# Nanobody mutations at the interface with RlpA

The target is the endolytic peptidoglycan transglycosylase RlpA from Alphaproteobacteria.

Target sequence: MVSTAQAQSGKASWYASGHRTASGERFNPNGLTAAHRSLPFGTRVRVTNESNGRSVVVRINDRGPFAHGRIIDLARGAGRAIGMNGVARVAVAVVD

Starting nanobody, numbered sequentially along the chain: EVQLVESGGGLVQPGGSLRLSCAASGYTVSTAIHGWYRQAPGKGREFVAAIYTSGRTNYADSVKGRFTISRDNSKNTVYLQMNSLRAEDTAVYYCAAVSTSDLSKIYWGQGTQVTVSS

Predicted complex (target, then binder):
Amino acid sequence: MVSTAQAQSGKASWYASGHRTASGERFNPNGLTAAHRSLPFGTRVRVTNESNGRSVVVRINDRGPFAHGRIIDLARGAGRAIGMNGVARVAVAVVD
Amino acid sequence: EVQLVESGGGLVQPGGSLRLSCAASGYTVSTAIHGWYRQAPGKGREFVAAIYTSGRTNYADSVKGRFTISRDNSKNTVYLQMNSLRAEDTAVYYCAAVSTSDLSKIYWGQGTQVTVSS
């Protein structure tokens, strides 16, 4: 049975700078992509902003964040889609 | 206790093939995301391939068309079929698992050496 449990909660930020992601593809700051420390590239996750309940599905194509307490960094387009105003608390779950 | 044990590495000629196995215990492989990674001497650990809970797969560009990740749920084992091997594929290959219930945790095997002699 596929679990409905949330797999990770923590802080997210967003970024718009960079040339290539860790997966080797060209970074698109307006895309629906994200950086995660351990998930394999190509993993799709739903990120829910806990303050407003908005969510977006992103594809992992980058590594990081490395700051303590931050679990995912979104490309600007994804952060915009969930109404982030700077750092936000999010829930992350794998979409399959 | 979660354990991953790789096997199947060895010495192979360029153009040859190997199949790596990653035997899992302590969980059911269909419930986790699995990846293969490799580390060549003097380099960082590099993503090779992933298989998701759905069975969908993804590959690094350098191995697409040559390597195939697969999963056999009845044997609780993940495989990496490596064809058309090249000298630059020489590395220690690691199996990894990420639980869908806690994405901050990643479990690693001990690694298995693959050497492609030119």
């Amino acid at each position: 049975m596929v679990s409905t449990a949330q797999a990770q909660s923590g802080k997210a930020s967003w970024y718009a700078s960079g040339h290539r992601t860790a997966s080797g593809e060209r970074f698109n700051p307006n895309g629906l992509t994200a950086a995660h420390r351990s998930l394999p590239f190509g993993t799709r996750v739903r990120v829910t902003n806990e303050s407003n309940g908005r969510s977006v599905v992103v594809r992992i194509n980058d590594r990081g964040p490395f700051a303590h307490g931050r679990i995912i960094d979104l490309a600007r387009g994804a952060g915009r889609a969930i109404g982030m105003n700077g750092v936000a608390r999010v829930a992350v779950a794998v979409v399959d | 206790e979660v354990q991953l044990v790789e096997s199947g590495g060895g010495l192979v000629q360029p153009g040859g093939s190997l199949r790596l196995s990653c035997a899992a215990s302590g969980y059911t492989v269909s419930t986790a995301i699995h990846g293969w990674y490799r580390q060549a001497p003097g380099k960082g650990r590099e993503f090779v391939a992933a298989i998701y809970t759905s069975g969908r797969t993804n590959y690094a560009d350098s191995v697409k068309g040559r390597f195939t990740i697969s999963r056999d749920n009845s044997k609780n084992t993940v495989y990496l079929q490596m064809n058309s091997l090249r000298a630059e594929d020489t590395a220690v290959y690691y199996c990894a698992a990420v639980s869908t219930s806690d994405l901050s945790k990643i479990y690693w095997g001990q690694g298995t050496q693959v050497t492609v002699s030119s």

All structures and effects here come from computer prediction, and none has been confirmed by experiment.

## CDR2 beside the target's G42

With R56->Y, the binder was predicted to grip the target far worse. The arginine had hydrogen-bonded to the backbone of target G42, perhaps relying on its long reach and charged tip. The tyrosine variant could not be placed reliably.

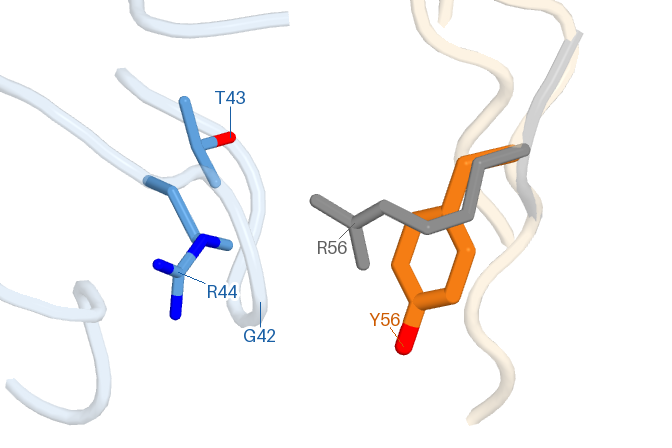
R56->Y near target G42, T43 and R44, overlaid on the earlier pose, with the old side chain gray, the new one orange and target residues blue. Only one of the repeated predictions is pictured each time, with dashes for its possible hydrogen bonds; only those that persist from model to model count as bonds in the text.

After Y52->S, the binder likely bound as before, and the working design kept Y52. Tyrosine had lain against target G42 and T43 and hydrogen-bonded to the F41 and T43 backbone. Serine bonded to target D96 instead, while binder R56 and N58 gained contacts, possibly compensating for the lost ring.

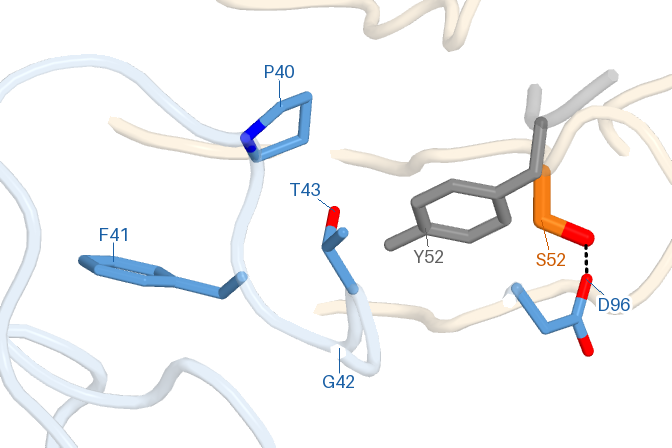
Y52->S with target F41, G42, T43 and D96.

When R56->D was made, predicted recognition deteriorated sharply, leaving no dependable pose. Aspartate is short and negative, and cannot donate a hydrogen bond to target G42 as arginine can.

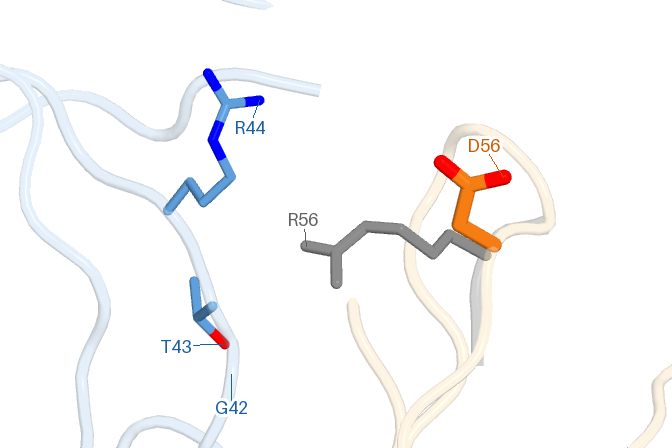
R56->D beside target G42, T43 and R44.

## The loops around the target's V94 and D96

Once the binder underwent I33->V, T100->F, S101->Q and S104->Y, its complex was expected to form far less readily. I33 had rested on target P40 and V94, while the other residues only grazed V94, Q6 and Q8, respectively. No reliable pose emerged, and no single mutation could be blamed.

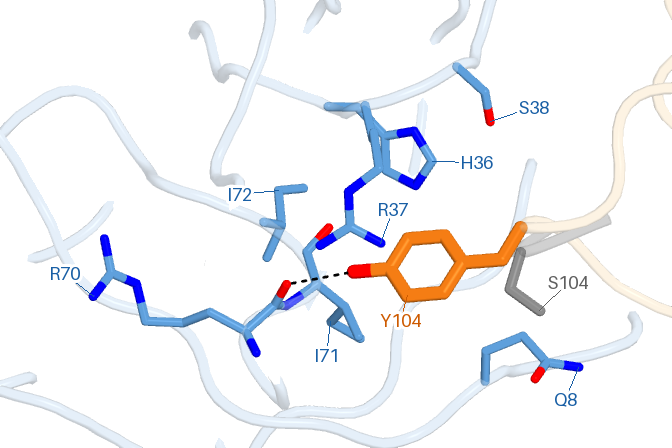
S104->Y among target Q8, H36, R37 and S38.

With S54->Y, the modelled grip was far worse. Serine had sat against target D96, hydrogen-bonding through its own backbone. A bulky ring may not fit there, although the pose was too uncertain to show this.

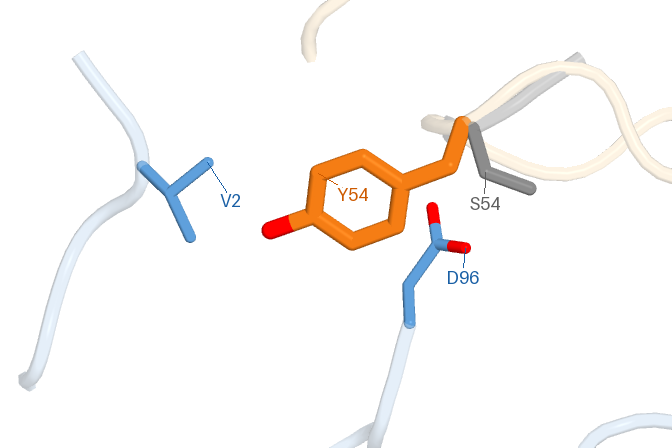
S54->Y near target V2 and D96, overlaid on the earlier pose.

After Y52->N, the binder likely bound much more loosely, with no trustworthy placement. Removing the ring from target G42 and T43 cannot be the whole explanation, because serine had been tolerated. The contacts left that difference unexplained.

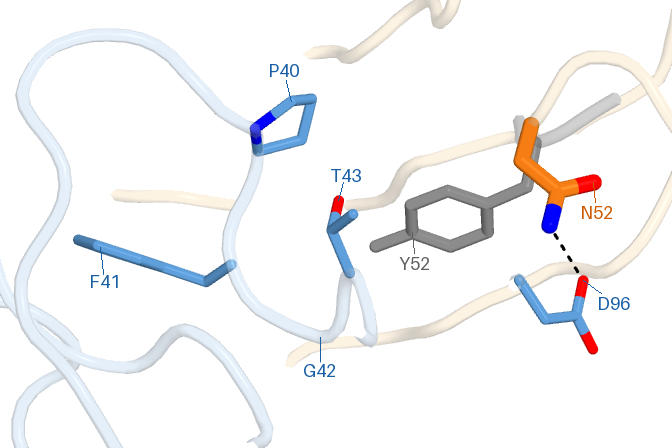
Y52->N with target F41, G42, T43 and D96.

When I33->W, Y52->N, S101->Y and S104->Y were combined, predicted recognition deteriorated severely and the pose was again uncertain. Y52->N had done as much alone, so this said little about the large rings introduced at positions facing target P40, V94, Q6 and Q8.

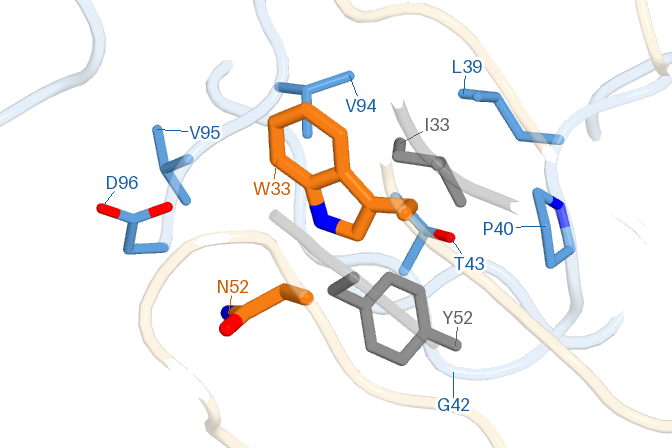
Y52->N and I33->W near target P40, G42, T43 and V94.

## CDR3 and the neighbouring CDR2 contacts

Once the binder underwent L103->I, its complex was expected to form more readily, and this became the working design. Isoleucine kept leucine's contacts with target Q8, L39 and V92 and its backbone hydrogen bond to S38, but left V94. Its backbone also bonded to target Q8, as did binder D102. Branching closer to the backbone may have positioned the loop better while keeping a hydrophobic side chain against the target.

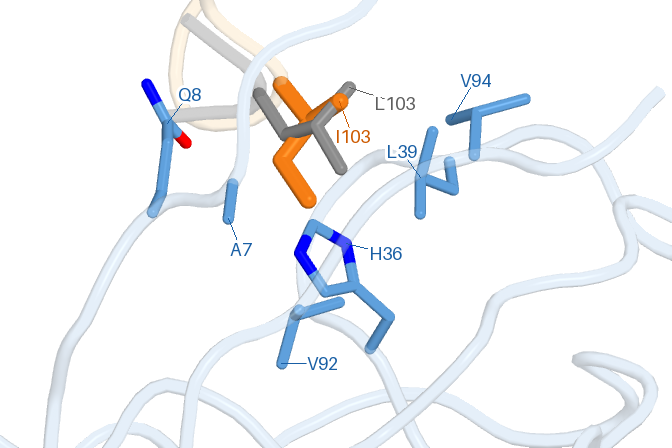
L103->I among target Q8, H36, L39, V92 and V94.

With G26->N, Y52->S, R56->M and T100->S, the predicted grip was far worse and no pose was convincing. G26 had made no lasting contact, Y52 had covered target G42 and T43, and T100 had touched A5 and V94. R56 by now formed a salt bridge with target D96, which methionine cannot make. That was a plausible cost, though not an isolated one.

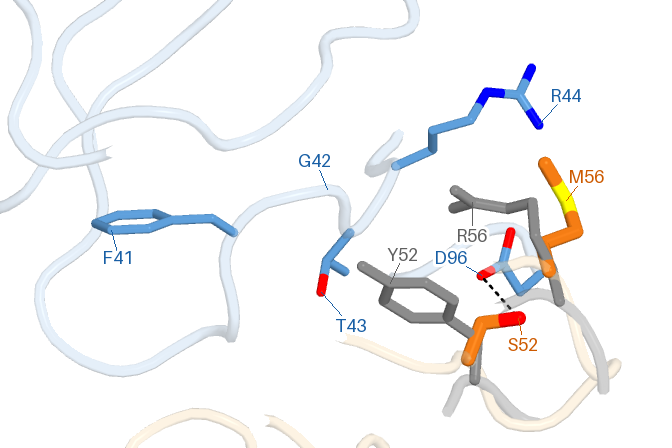
Y52->S and R56->M near target G42, T43, R44 and D96.

After T100->N, the binder likely bound much more loosely. Asparagine still touched target A5 and V94 and added a hydrogen bond to S3, while binder D102 lost its bond to target Q8. A polar amide may suit this nonpolar spot less well than threonine's methyl-bearing branch.

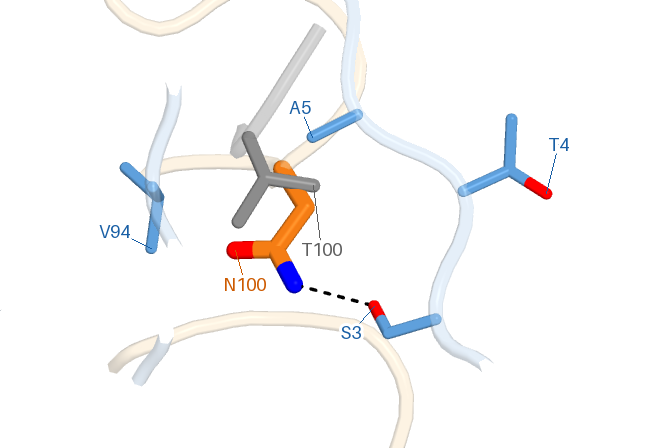
T100->N beside target S3, A5 and V94.

When Y52->F was made, predicted recognition improved, and the mutation joined the working design. The ring stayed against target G42, T43 and D96, giving up the hydrogen bond to the F41 backbone, and binder D102 again lost its bond to target Q8. The hydroxyl was apparently dispensable, perhaps because its bond did not repay the cost of shedding water.

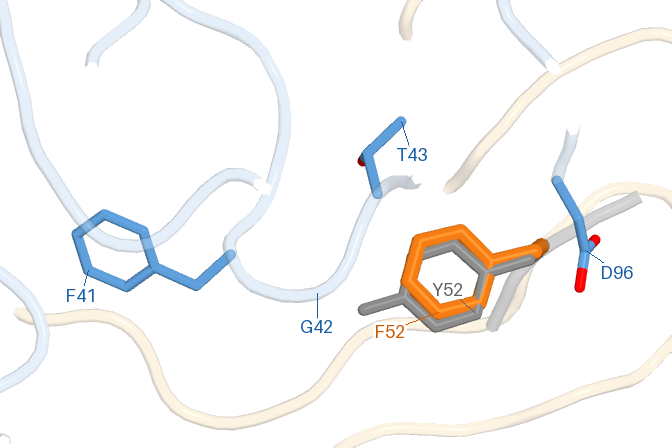
Y52->F against target F41, G42, T43 and D96.

## CDR2 and CDR3 along the target's V94 strand

Once the binder underwent T53->R, its complex was expected to form less readily. Threonine had only brushed target D96. Arginine bonded to it through the backbone but formed no salt bridge, and binder I33 lost contact with target V94, which may have outweighed the gain.

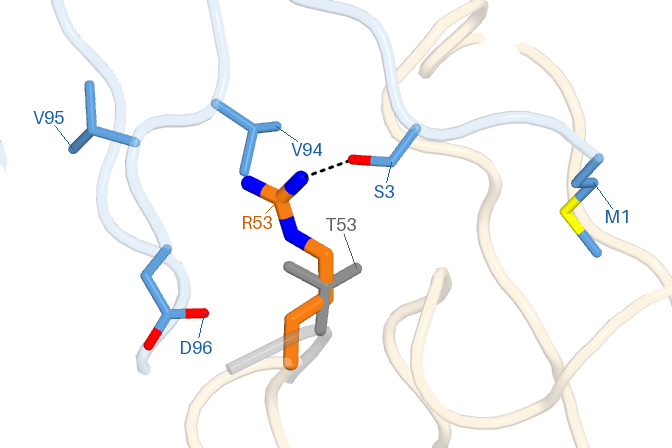
T53->R near target V94, V95 and D96.

With I33->V, S54->K, T100->W and S101->Y, the modelled grip was far worse. V33 kept target P40 but lost V94, K54 lost serine's hydrogen bond to D96, and W100 lost threonine's contacts with A5 and V94. Y101 leaned more fully on target Q6. Uncovering V94 may have mattered, but the mutations could not be separated.

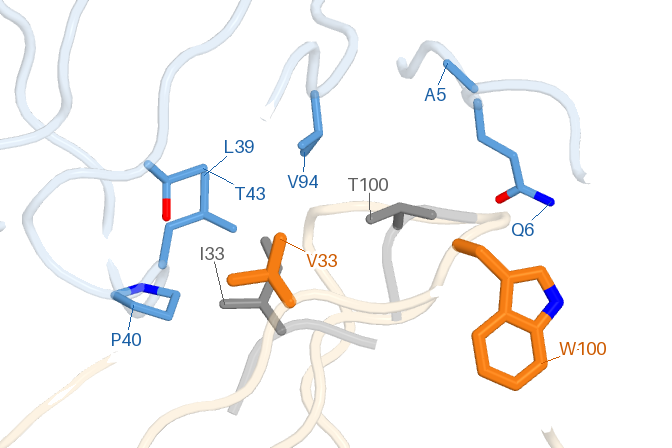
I33->V and T100->W around target A5, P40 and V94.

After S101->A, the binder likely bound as before, and the working design kept serine. That residue had skimmed target Q6, and alanine only skimmed V2, T4, A5 and Q6, suggesting that the hydroxyl contributed little.

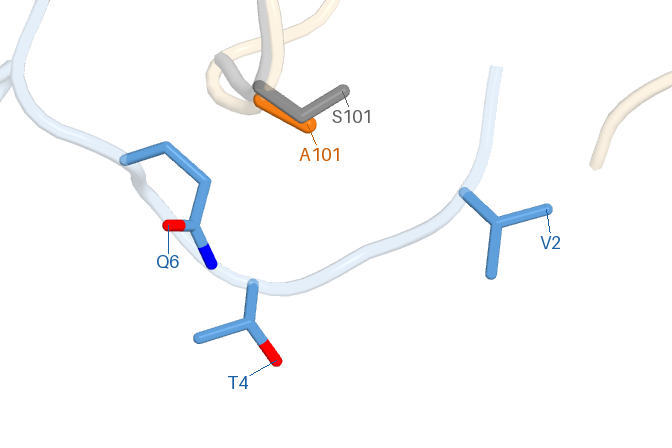
S101->A near target V2, T4 and Q6.

## CDR1 and CDR3 around the target's L39, P40 and V94

When V98->L was made, predicted recognition deteriorated sharply. Valine had lightly touched target S38, L39 and P40, whereas leucine pressed on L39. The contacts did not explain the loss, though a longer side chain might crowd the site or disturb the loop.

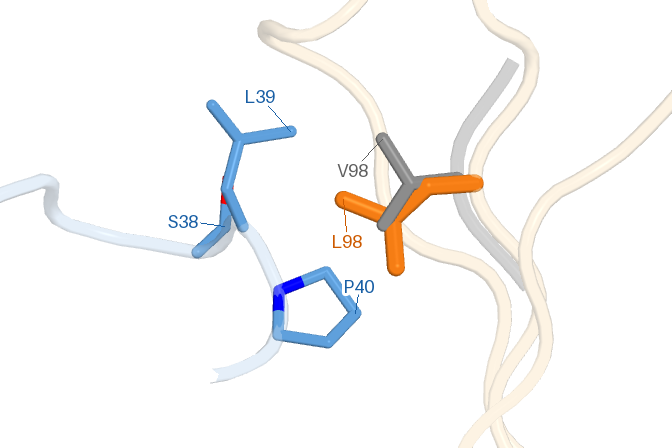
V98->L facing target S38, L39 and P40.

Once the binder underwent A32->W, T53->R, S99->N and T100->V, its complex was expected to form more readily, and the whole set entered the working design. Positions 32 and 99 made no lasting target contact before or after. V100 left target A5 but stayed on V94, a natural nonpolar partner. R53 now bonded to target D96 through its backbone and through a salt bridge, while binder R56 lost its own salt bridge there. T53->R alone had been unfavorable, so its effect seemed to depend on context, and no single mutation could take the credit.

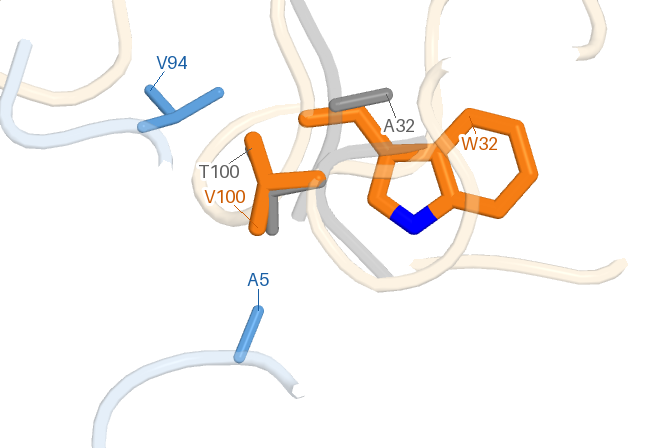
T100->V and A32->W, with target A5 and V94.

With F52->H, S54->M, R56->K and I103->S, the predicted grip was far worse and the pose shifted. H52 stayed on target G42 and T43 and bonded to the F41 backbone, but M54 and K56 lost the hydrogen bonds to D96 and G42. S103 left isoleucine's site at target Q8, H36, L39 and V92 for Q6, A93 and V94. Weakening CDR2 and CDR3 together probably let the binder slide.

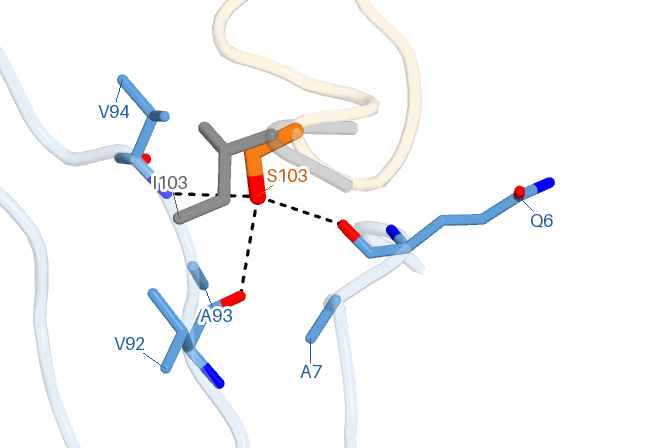
I103->S near target Q6, V92, A93 and V94, with the old binder overlaid on the new pose.

After I33->A, the binder likely bound much more loosely. Isoleucine had bridged target P40 and V94, and alanine held neither. The salt bridge to target D96 also passed from binder R53 back to R56. This isolated mutation suggested that position 33 needs enough hydrophobic bulk to span the patch.

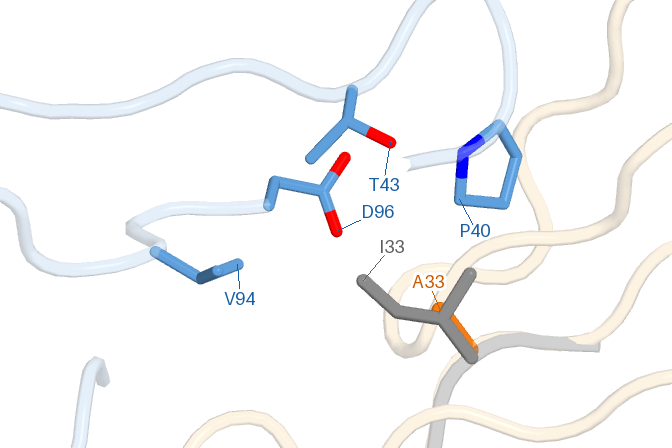
I33->A near target P40, T43, V94 and D96.

## The whole interface

The best design overall carried A32->W, Y52->F, T53->R, S99->N, T100->V and L103->I. It was predicted to bind far better than the starting nanobody, with a confidently modelled interface.

Final sequence: EVQLVESGGGLVQPGGSLRLSCAASGYTVSTWIHGWYRQAPGKGREFVAAIFRSGRTNYADSVKGRFTISRDNSKNTVYLQMNSLRAEDTAVYYCAAVNVSDISKIYWGQGTQVTVSS

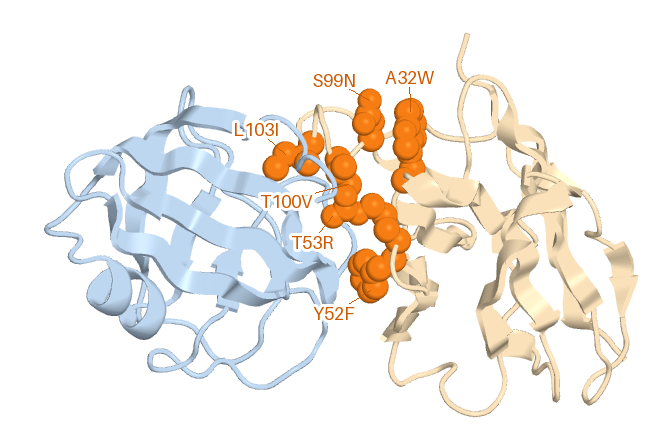
The final complex, with the target pale blue, the binder pale orange and side chains that differ from the start as orange spheres.

The predictions favor hydrophobic side chains of the right size over the target's nonpolar surface. These were binder I33 across P40 and V94, I103 against L39 and V92, and F47 on F41. Valine at binder position 100 suited target V94, although it was only tried in combination.

In CDR2, they favor phenylalanine at 52 over target G42 and T43, a small serine at 54 bonding to D96, and arginine at 56 reaching G42 and D96. Binder N58, which was never varied, bonded to the target's F41 backbone. Arginine at 53 paired with target D96, but appeared in a better design only alongside other mutations.

The changes to avoid, by these predictions, are shrinking binder I33 to alanine, lengthening V98 to leucine, asparagine at 52 or 100, tyrosine at 54, and tyrosine or aspartate in place of R56.